Biochemist: Which surface does the antibody cover on this DUF1844 domain-containing protein from Desulfobacterales?

Structural biologist: It lies across two helices, the N-terminal tail and the loop after the first helix. All structures and effects here are computed, not measured.

Biochemist: The target sequence is MPEINFITFLLSLNSSALVHLGQHADPTSGATAKNLPVAKQTIDVIAMLEEKTRGNLTDEEKRLLTNVLYELRLLYVKETGGE

The starting antibody Fv is VH: QVQLVQSGAEVKKPGSSVKVSCKASGGFKLQDLFGWVRQAPGQGLEWVGSVFVALDKTNYARKFQGRVTITADKSSNIAYMELTSLRFEDTAVYYCARSHLFYPLPPFGIISTGMDVWGQGTTVTVSS VL: QSALTQPPSASGSPGQSVTISCTGTYNDFGDYTSVSWYQQHAGKVPKLMIFEDSRRPSGVPDRFSGSKSGNTASLTVSGLQAEDEADYYCSSFNLNTLRAVFGGGTKLTVL

Predicted complex (target, then binder):
Amino acid sequence: MPEINFITFLLSLNSSALVHLGQHADPTSGATAKNLPVAKQTIDVIAMLEEKTRGNLTDEEKRLLTNVLYELRLLYVKETGGE
Amino acid sequence: QVQLVQSGAEVKKPGSSVKVSCKASGGFKLQDLFGWVRQAPGQGLEWVGSVFVALDKTNYARKFQGRVTITADKSSNIAYMELTSLRFEDTAVYYCARSHLFYPLPPFGIISTGMDVWGQGTTVTVSS
Amino acid sequence: QSALTQPPSASGSPGQSVTISCTGTYNDFGDYTSVSWYQQHAGKVPKLMIFEDSRRPSGVPDRFSGSKSGNTASLTVSGLQAEDEADYYCSSFNLNTLRAVFGGGTKLTVL
């Protein structure tokens, strides 16, 4: 079983958001349907984590969190038609 | 629909270096893992190393440690493999290949897609 | 040595089943490992046939099946067809270290 830490948790949230953004199938269920409200909620959870962990992250953790939020927000805007 | 397009064939002298590029036309995803696999003439597949885009984390096969550098440039969507101190036995076709690492929630039992997308290969010939 | 052990060749007649073995150490097949199988026709790039020990990607026929038990993984090709003639490689991927190793390959001949 892989080690559970902040990095693996962020990657799990990212995987969940990508499924709900329609970017790949959920490999446990095979589902591919978008669920943009859930994707948004997941992104909001990650944004909350950024706020709550301020000052307590390693450089690696901070870089991953920043990259995850940026790319998910960009994808979310794209999937909502850019409007 | 990721497509991987590699740079062209190279002819190199022993002791020199080669840098092979691999462009992901559909772009990089954070949880993509780009691996490099080579195949010498008439031989099997041999893993060289990889880079995990999310963490910029590299892993190299023991026999290549110290001679190989694998990078991913997120801004250009190009992955690179550089192999130095080339030897005659480094003559091979070098493939890039993409895997995706899915992290379930909670993050137990990470799932790899395997290398489901392959570049066309780059022939590197080392001769004097 | 890092390569997984495969028989160098295997053969079968059309319609038969052929099983290709792939043997490694505990470190190659223990917990947190993922076995994949690749098909390579002469002069072509490899194609993923099995991932995560036994799963098939979309578009791979169900006559290809994979399994893992102990230090051995197996690829079974049932209902053998002429186009199945190719080289087959197993690979073990460590999900913790993100390192991989390939088997030596098996040339499958359809008689």

Numbering runs sequentially along each chain, and each variant is compared with the baseline, the best design so far. What do heavy F102→I and light Y32→D do together?

Structural biologist: Heavy F102, in CDR-H3, rests against target S15, V19, H24 and P27, while light Y32, in CDR-L1, covers target M1 and P2 and hydrogen-bonds to M1's backbone. Predicted binding is weaker. Isoleucine keeps only P27, and aspartate grazes M1. Either lost ring could be responsible.

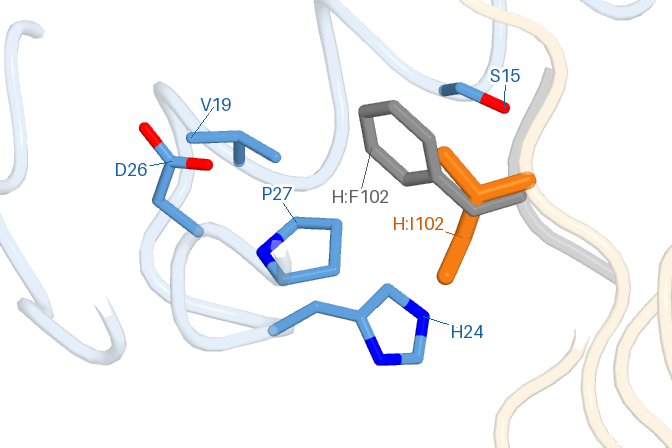
Heavy F102→I near target S15, V19, H24 and P27, with the old side chain gray, the new one orange and target residues blue. Only one of the repeated predictions is pictured each time, with dashes for its possible hydrogen bonds; the description keeps to bonds found in a majority of the models.

Biochemist: What about heavy A54→Y with light Y32→N?

Structural biologist: Heavy A54, in CDR-H2, just brushes target L11 and L64, and light Y32 sits on the tail. The pair gives far weaker predicted binding. The complex cannot be placed confidently, so contacts offer no explanation.

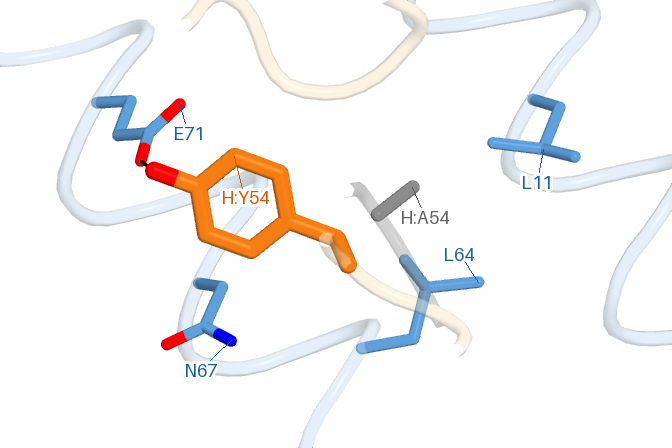
Heavy A54→Y near target L11, L64, N67 and E71.

Biochemist: And heavy F108→P with light N96→L?

Structural biologist: Heavy F108 lies against target M1 and I4; light N96, in CDR-L3, hardly reaches target P2. Predicted binding is stronger, and both mutations enter the baseline. Proline retains M1 and leucine settles against P2, although CDR-H3 loses contact with target T8 and F9. A stiffer loop or a better nonpolar match to the tail could explain it.

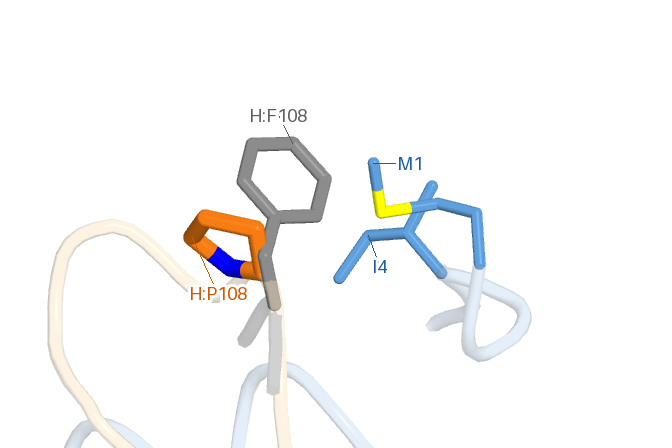
Heavy F108→P near target M1 and I4.

Biochemist: How do heavy P107→A and light Y32→M fare?

Structural biologist: Heavy P107 touches target I4, and light Y32 still holds M1 and P2. Here predicted binding weakens. Alanine makes no lasting contact, and methionine keeps P2 but loses M1 and its hydrogen bond. Both may loosen the hold on the tail.

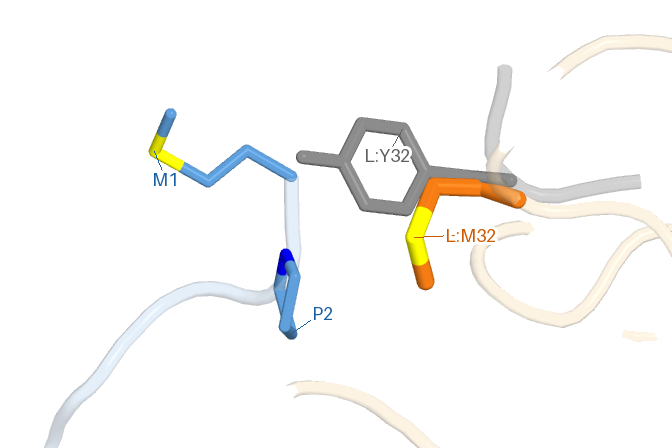
Light Y32→M near target M1 and P2.

Biochemist: Suppose heavy F102→Y comes with heavy Y103→I?

Structural biologist: Heavy F102 meets target S15, V19 and P27. Heavy Y103 lies along target L11 and S12, its backbone hydrogen-bonded to S15. Predicted binding is far weaker. The new tyrosine bonds to H24 and keeps P27 but leaves S15 and V19. Isoleucine preserves its predecessor's contacts, while heavy P104 loses a backbone bond to S12. The loop may sit less well against the helix.

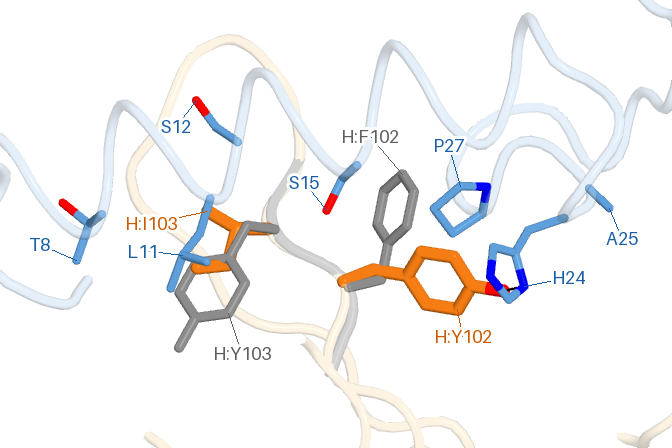
Heavy F102→Y and Y103→I near target L11, S12, S15, H24 and P27.

Biochemist: What does heavy L105→A do alone?

Structural biologist: The leucine rests on target S12 and S16. With alanine, predicted binding is weaker. It only skims S12, and heavy P104 again loses its bond to that serine. Alanine may give up contact without doing anything to steady the loop.

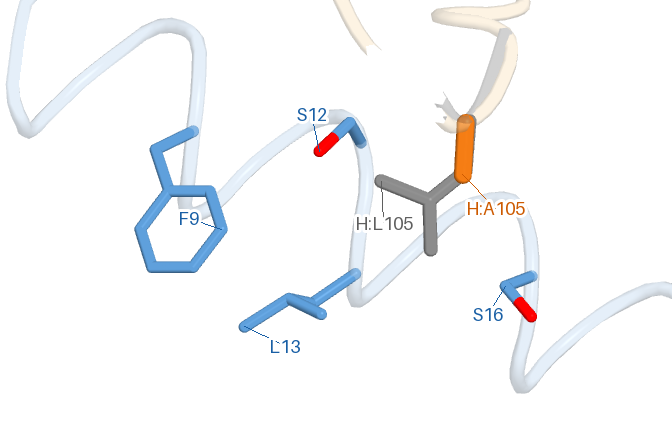
Heavy L105→A near target F9, S12, L13 and S16.

Biochemist: And heavy Y103→F with light R99→Y?

Structural biologist: Heavy Y103 has the L11, S12 and S15 contacts, whereas light R99, in CDR-L3, has no stable target partner. This variant is predicted to bind more weakly. Phenylalanine keeps those contacts and adds a backbone bond to S12, and the light tyrosine stays clear of the target. The contacts don't account for the decline.

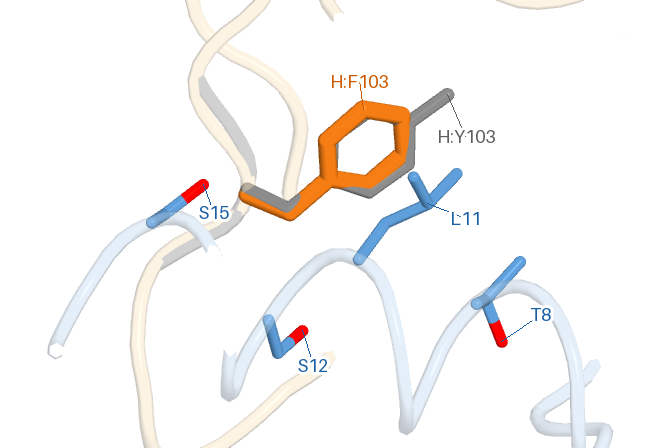
Heavy Y103→F near target T8, L11, S12 and S15.

Biochemist: What happens with heavy K29→R and heavy P104→L?

Structural biologist: Heavy K29, in CDR-H1, grazes target Q23. Heavy P104 touches target T28 and bonds through its backbone to S12. Predicted binding strengthens, so both join the baseline. Arginine reaches target L75, and leucine keeps the backbone bond but lets go of T28. Heavy Y103 and I110 pick up target T8 and P2, respectively, though contacts with E60 and V19 disappear. Arginine's reach or a resettled CDR-H3 might be the benefit.

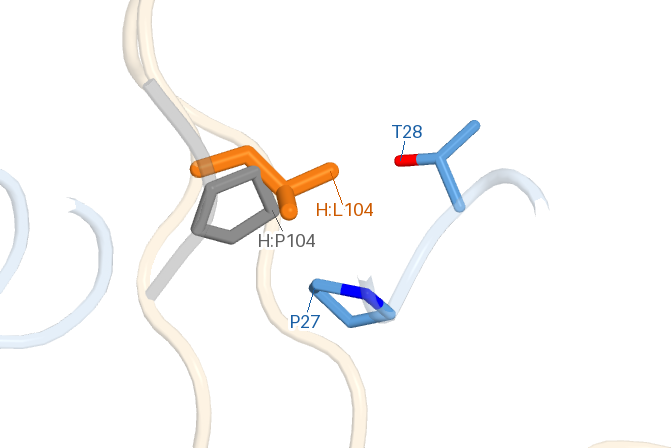
Heavy P104→L near target P27 and T28.

Biochemist: How about heavy F52→L with light Y32→L?

Structural biologist: Heavy F52, in CDR-H2, leans on target L11, and light Y32 on M1 and P2. The result is weaker predicted binding. The heavy leucine falls short of L11, while the light one retains both partners. That suggests the lost phenylalanine matters, though the mutations are not separated.

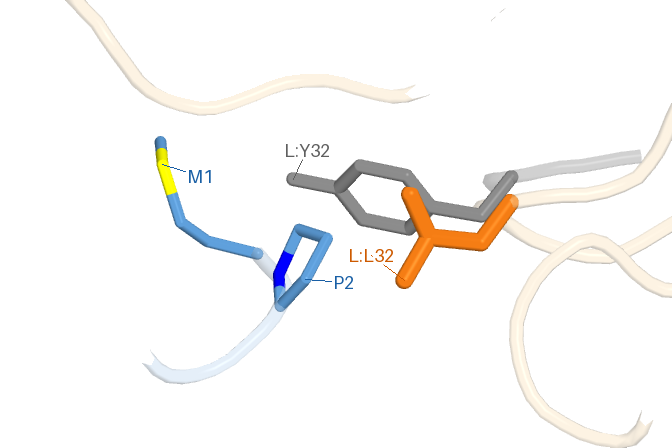
Light Y32→L near target M1 and P2.

Biochemist: What about heavy L105→P by itself?

Structural biologist: In this baseline the leucine contacts target S12 and L13. Predicted binding comes out stronger, and proline is carried forward. Like alanine, it only skims S12, and the neighboring backbone bond to S12 goes, so contacts don't explain the gain. Proline restricts the backbone and may hold CDR-H3 in a suitable shape, which alanine would not.

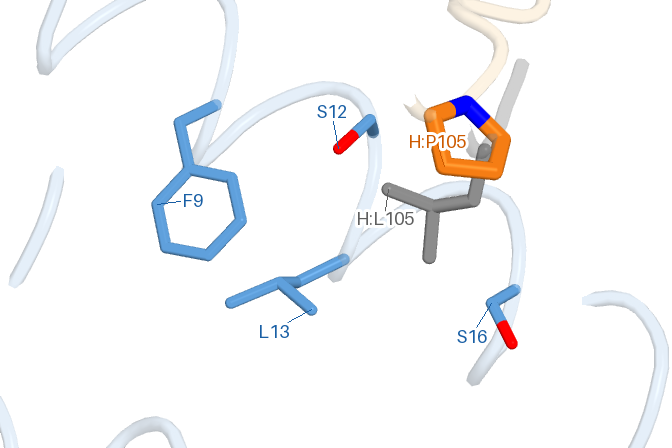
Heavy L105→P near target F9, S12, L13 and S16.

Biochemist: And heavy A54→Y paired with light Y32→M?

Structural biologist: Heavy A54 sits at the edge of target L11 and L64, and light Y32 covers M1 and P2. Predicted binding becomes far weaker. Tyrosine meets target N67 and bonds to E71, but heavy Q31 loses packing against target N14, and heavy L55 against I7. Methionine keeps only P2. Both variants containing heavy A54→Y fall steeply, hinting at crowding, although each also changes light Y32.

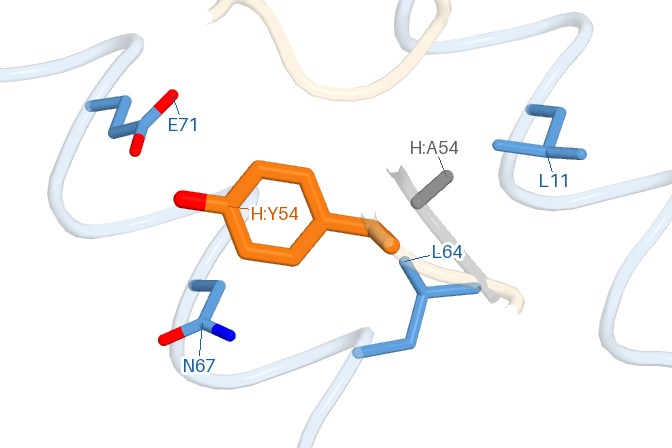
Heavy A54→Y beside target L11, L64, N67 and E71.

Biochemist: What comes of heavy L104→V with heavy P108→G?

Structural biologist: Heavy L104 lightly touches target S12, P27 and T28, and heavy P108 now nestles against P2 and I4. Far weaker binding is predicted. Valine just brushes S12, and glycine loses the tail. Glycine's flexibility and missing side chain are plausible causes, but valine may contribute.

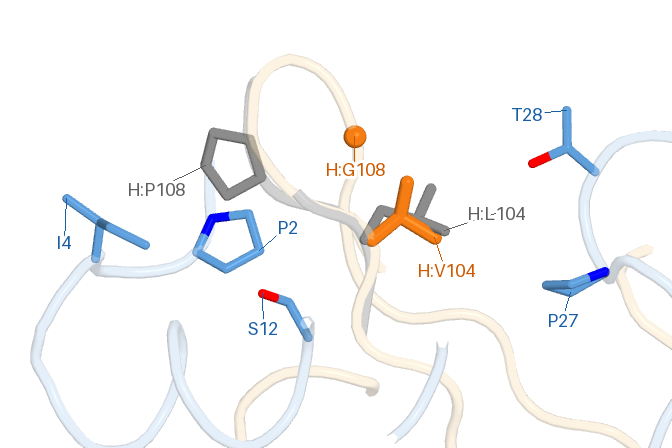
Heavy L104→V and P108→G near target P2, I4, S12, P27 and T28.

Biochemist: What does heavy Q31→S do?

Structural biologist: This CDR-H1 glutamine lies against target L11 and N14 and hydrogen-bonds to N14 and S15. The single mutation makes predicted binding far weaker. Serine scarcely reaches L11 or N14 and forms neither bond. It is polar, but apparently too short.

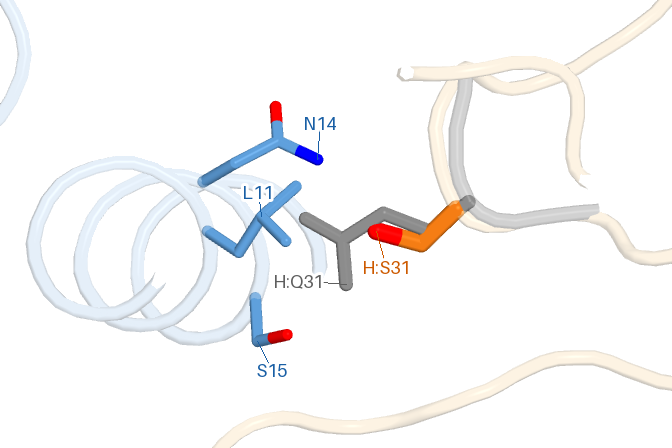
Heavy Q31→S near target L11, N14 and S15.

Biochemist: And heavy G109→K with light Y32→D?

Structural biologist: Heavy G109 grazes target P2, and light Y32 rests on M1 and P2. Predicted binding is stronger, and the baseline takes both. Lysine also just grazes P2, while aspartate trades the ring's packing for a hydrogen bond to M1's backbone. A carboxylate could suit the target's amino terminus. The earlier variant with this aspartate lacked that bond and had different heavy residues, so context may matter.

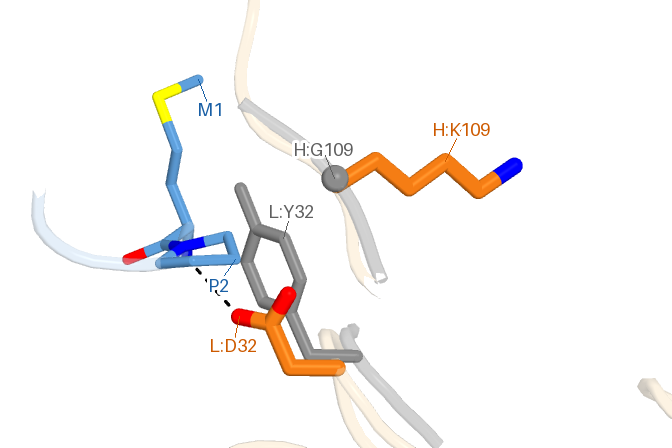
Light Y32→D and heavy G109→K near target M1 and P2.

Biochemist: How do heavy Q31→N and light R55→N fare?

Structural biologist: Heavy Q31 packs and bonds along the target's first helix, and light R55, in CDR-L2, bonds to the backbone of target P27. They leave predicted binding weaker. The heavy asparagine keeps the bonds to N14 and S15 but loses the packing, and the light one has no stable contact. Shorter reach at either position could explain it.

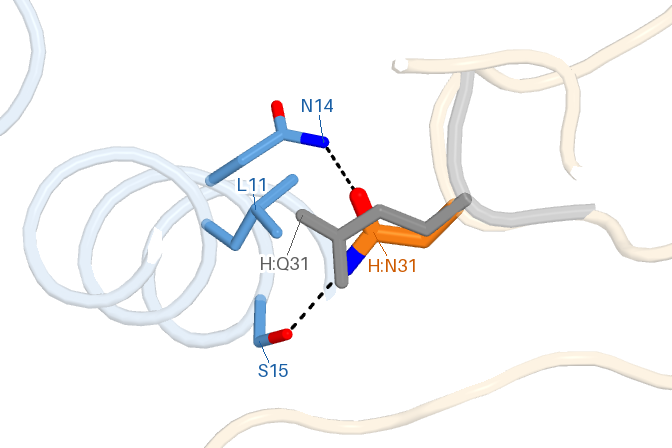
Heavy Q31→N near target L11, N14 and S15.

Biochemist: Which design is best overall?

Structural biologist: The one carrying heavy K29→R, P104→L, L105→P, F108→P and G109→K, with light Y32→D and N96→L. Its predicted binding is far stronger than the starting design's, and its interface is modelled confidently.

Its sequence is VH: QVQLVQSGAEVKKPGSSVKVSCKASGGFRLQDLFGWVRQAPGQGLEWVGSVFVALDKTNYARKFQGRVTITADKSSNIAYMELTSLRFEDTAVYYCARSHLFYLPPPPKIISTGMDVWGQGTTVTVSS VL: QSALTQPPSASGSPGQSVTISCTGTYNDFGDDTSVSWYQQHAGKVPKLMIFEDSRRPSGVPDRFSGSKSGNTASLTVSGLQAEDEADYYCSSFNLLTLRAVFGGGTKLTVL

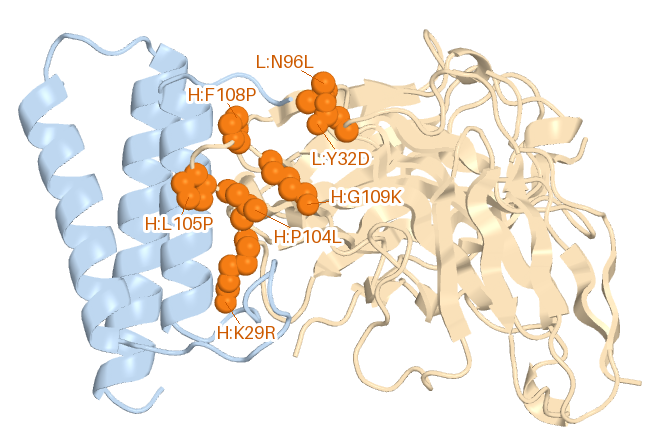
The whole final complex, with the target pale blue, the binder pale orange and side chains that differ from the start as orange spheres.

Biochemist: So what does this target want from a binder?

Structural biologist: On its first helix, the predictions favor a long polar side chain at heavy 31, where glutamine both packs and hydrogen-bonds around target L11, N14 and S15. They also favor keeping the aromatic heavy F52 and Y103 near that helix and F102 against target H24 and P27, though this evidence comes from paired mutations.

On the tail, they favor nonpolar heavy P108 and light L96, with light D32 bonding to target M1's backbone in the company of heavy K109. Proline at heavy 105 probably serves loop shape. At the edges, heavy L30 covers target N67, V68 and E71, heavy R29 reaches Q23 and L75, and light R55 bonds to P27's backbone.

The predictions argue against shortening heavy Q31 and against alanine at heavy 105. Less directly, they disfavor a bulky residue at heavy 54 and swapping the prolines at heavy 107 or 108 for small, more flexible residues.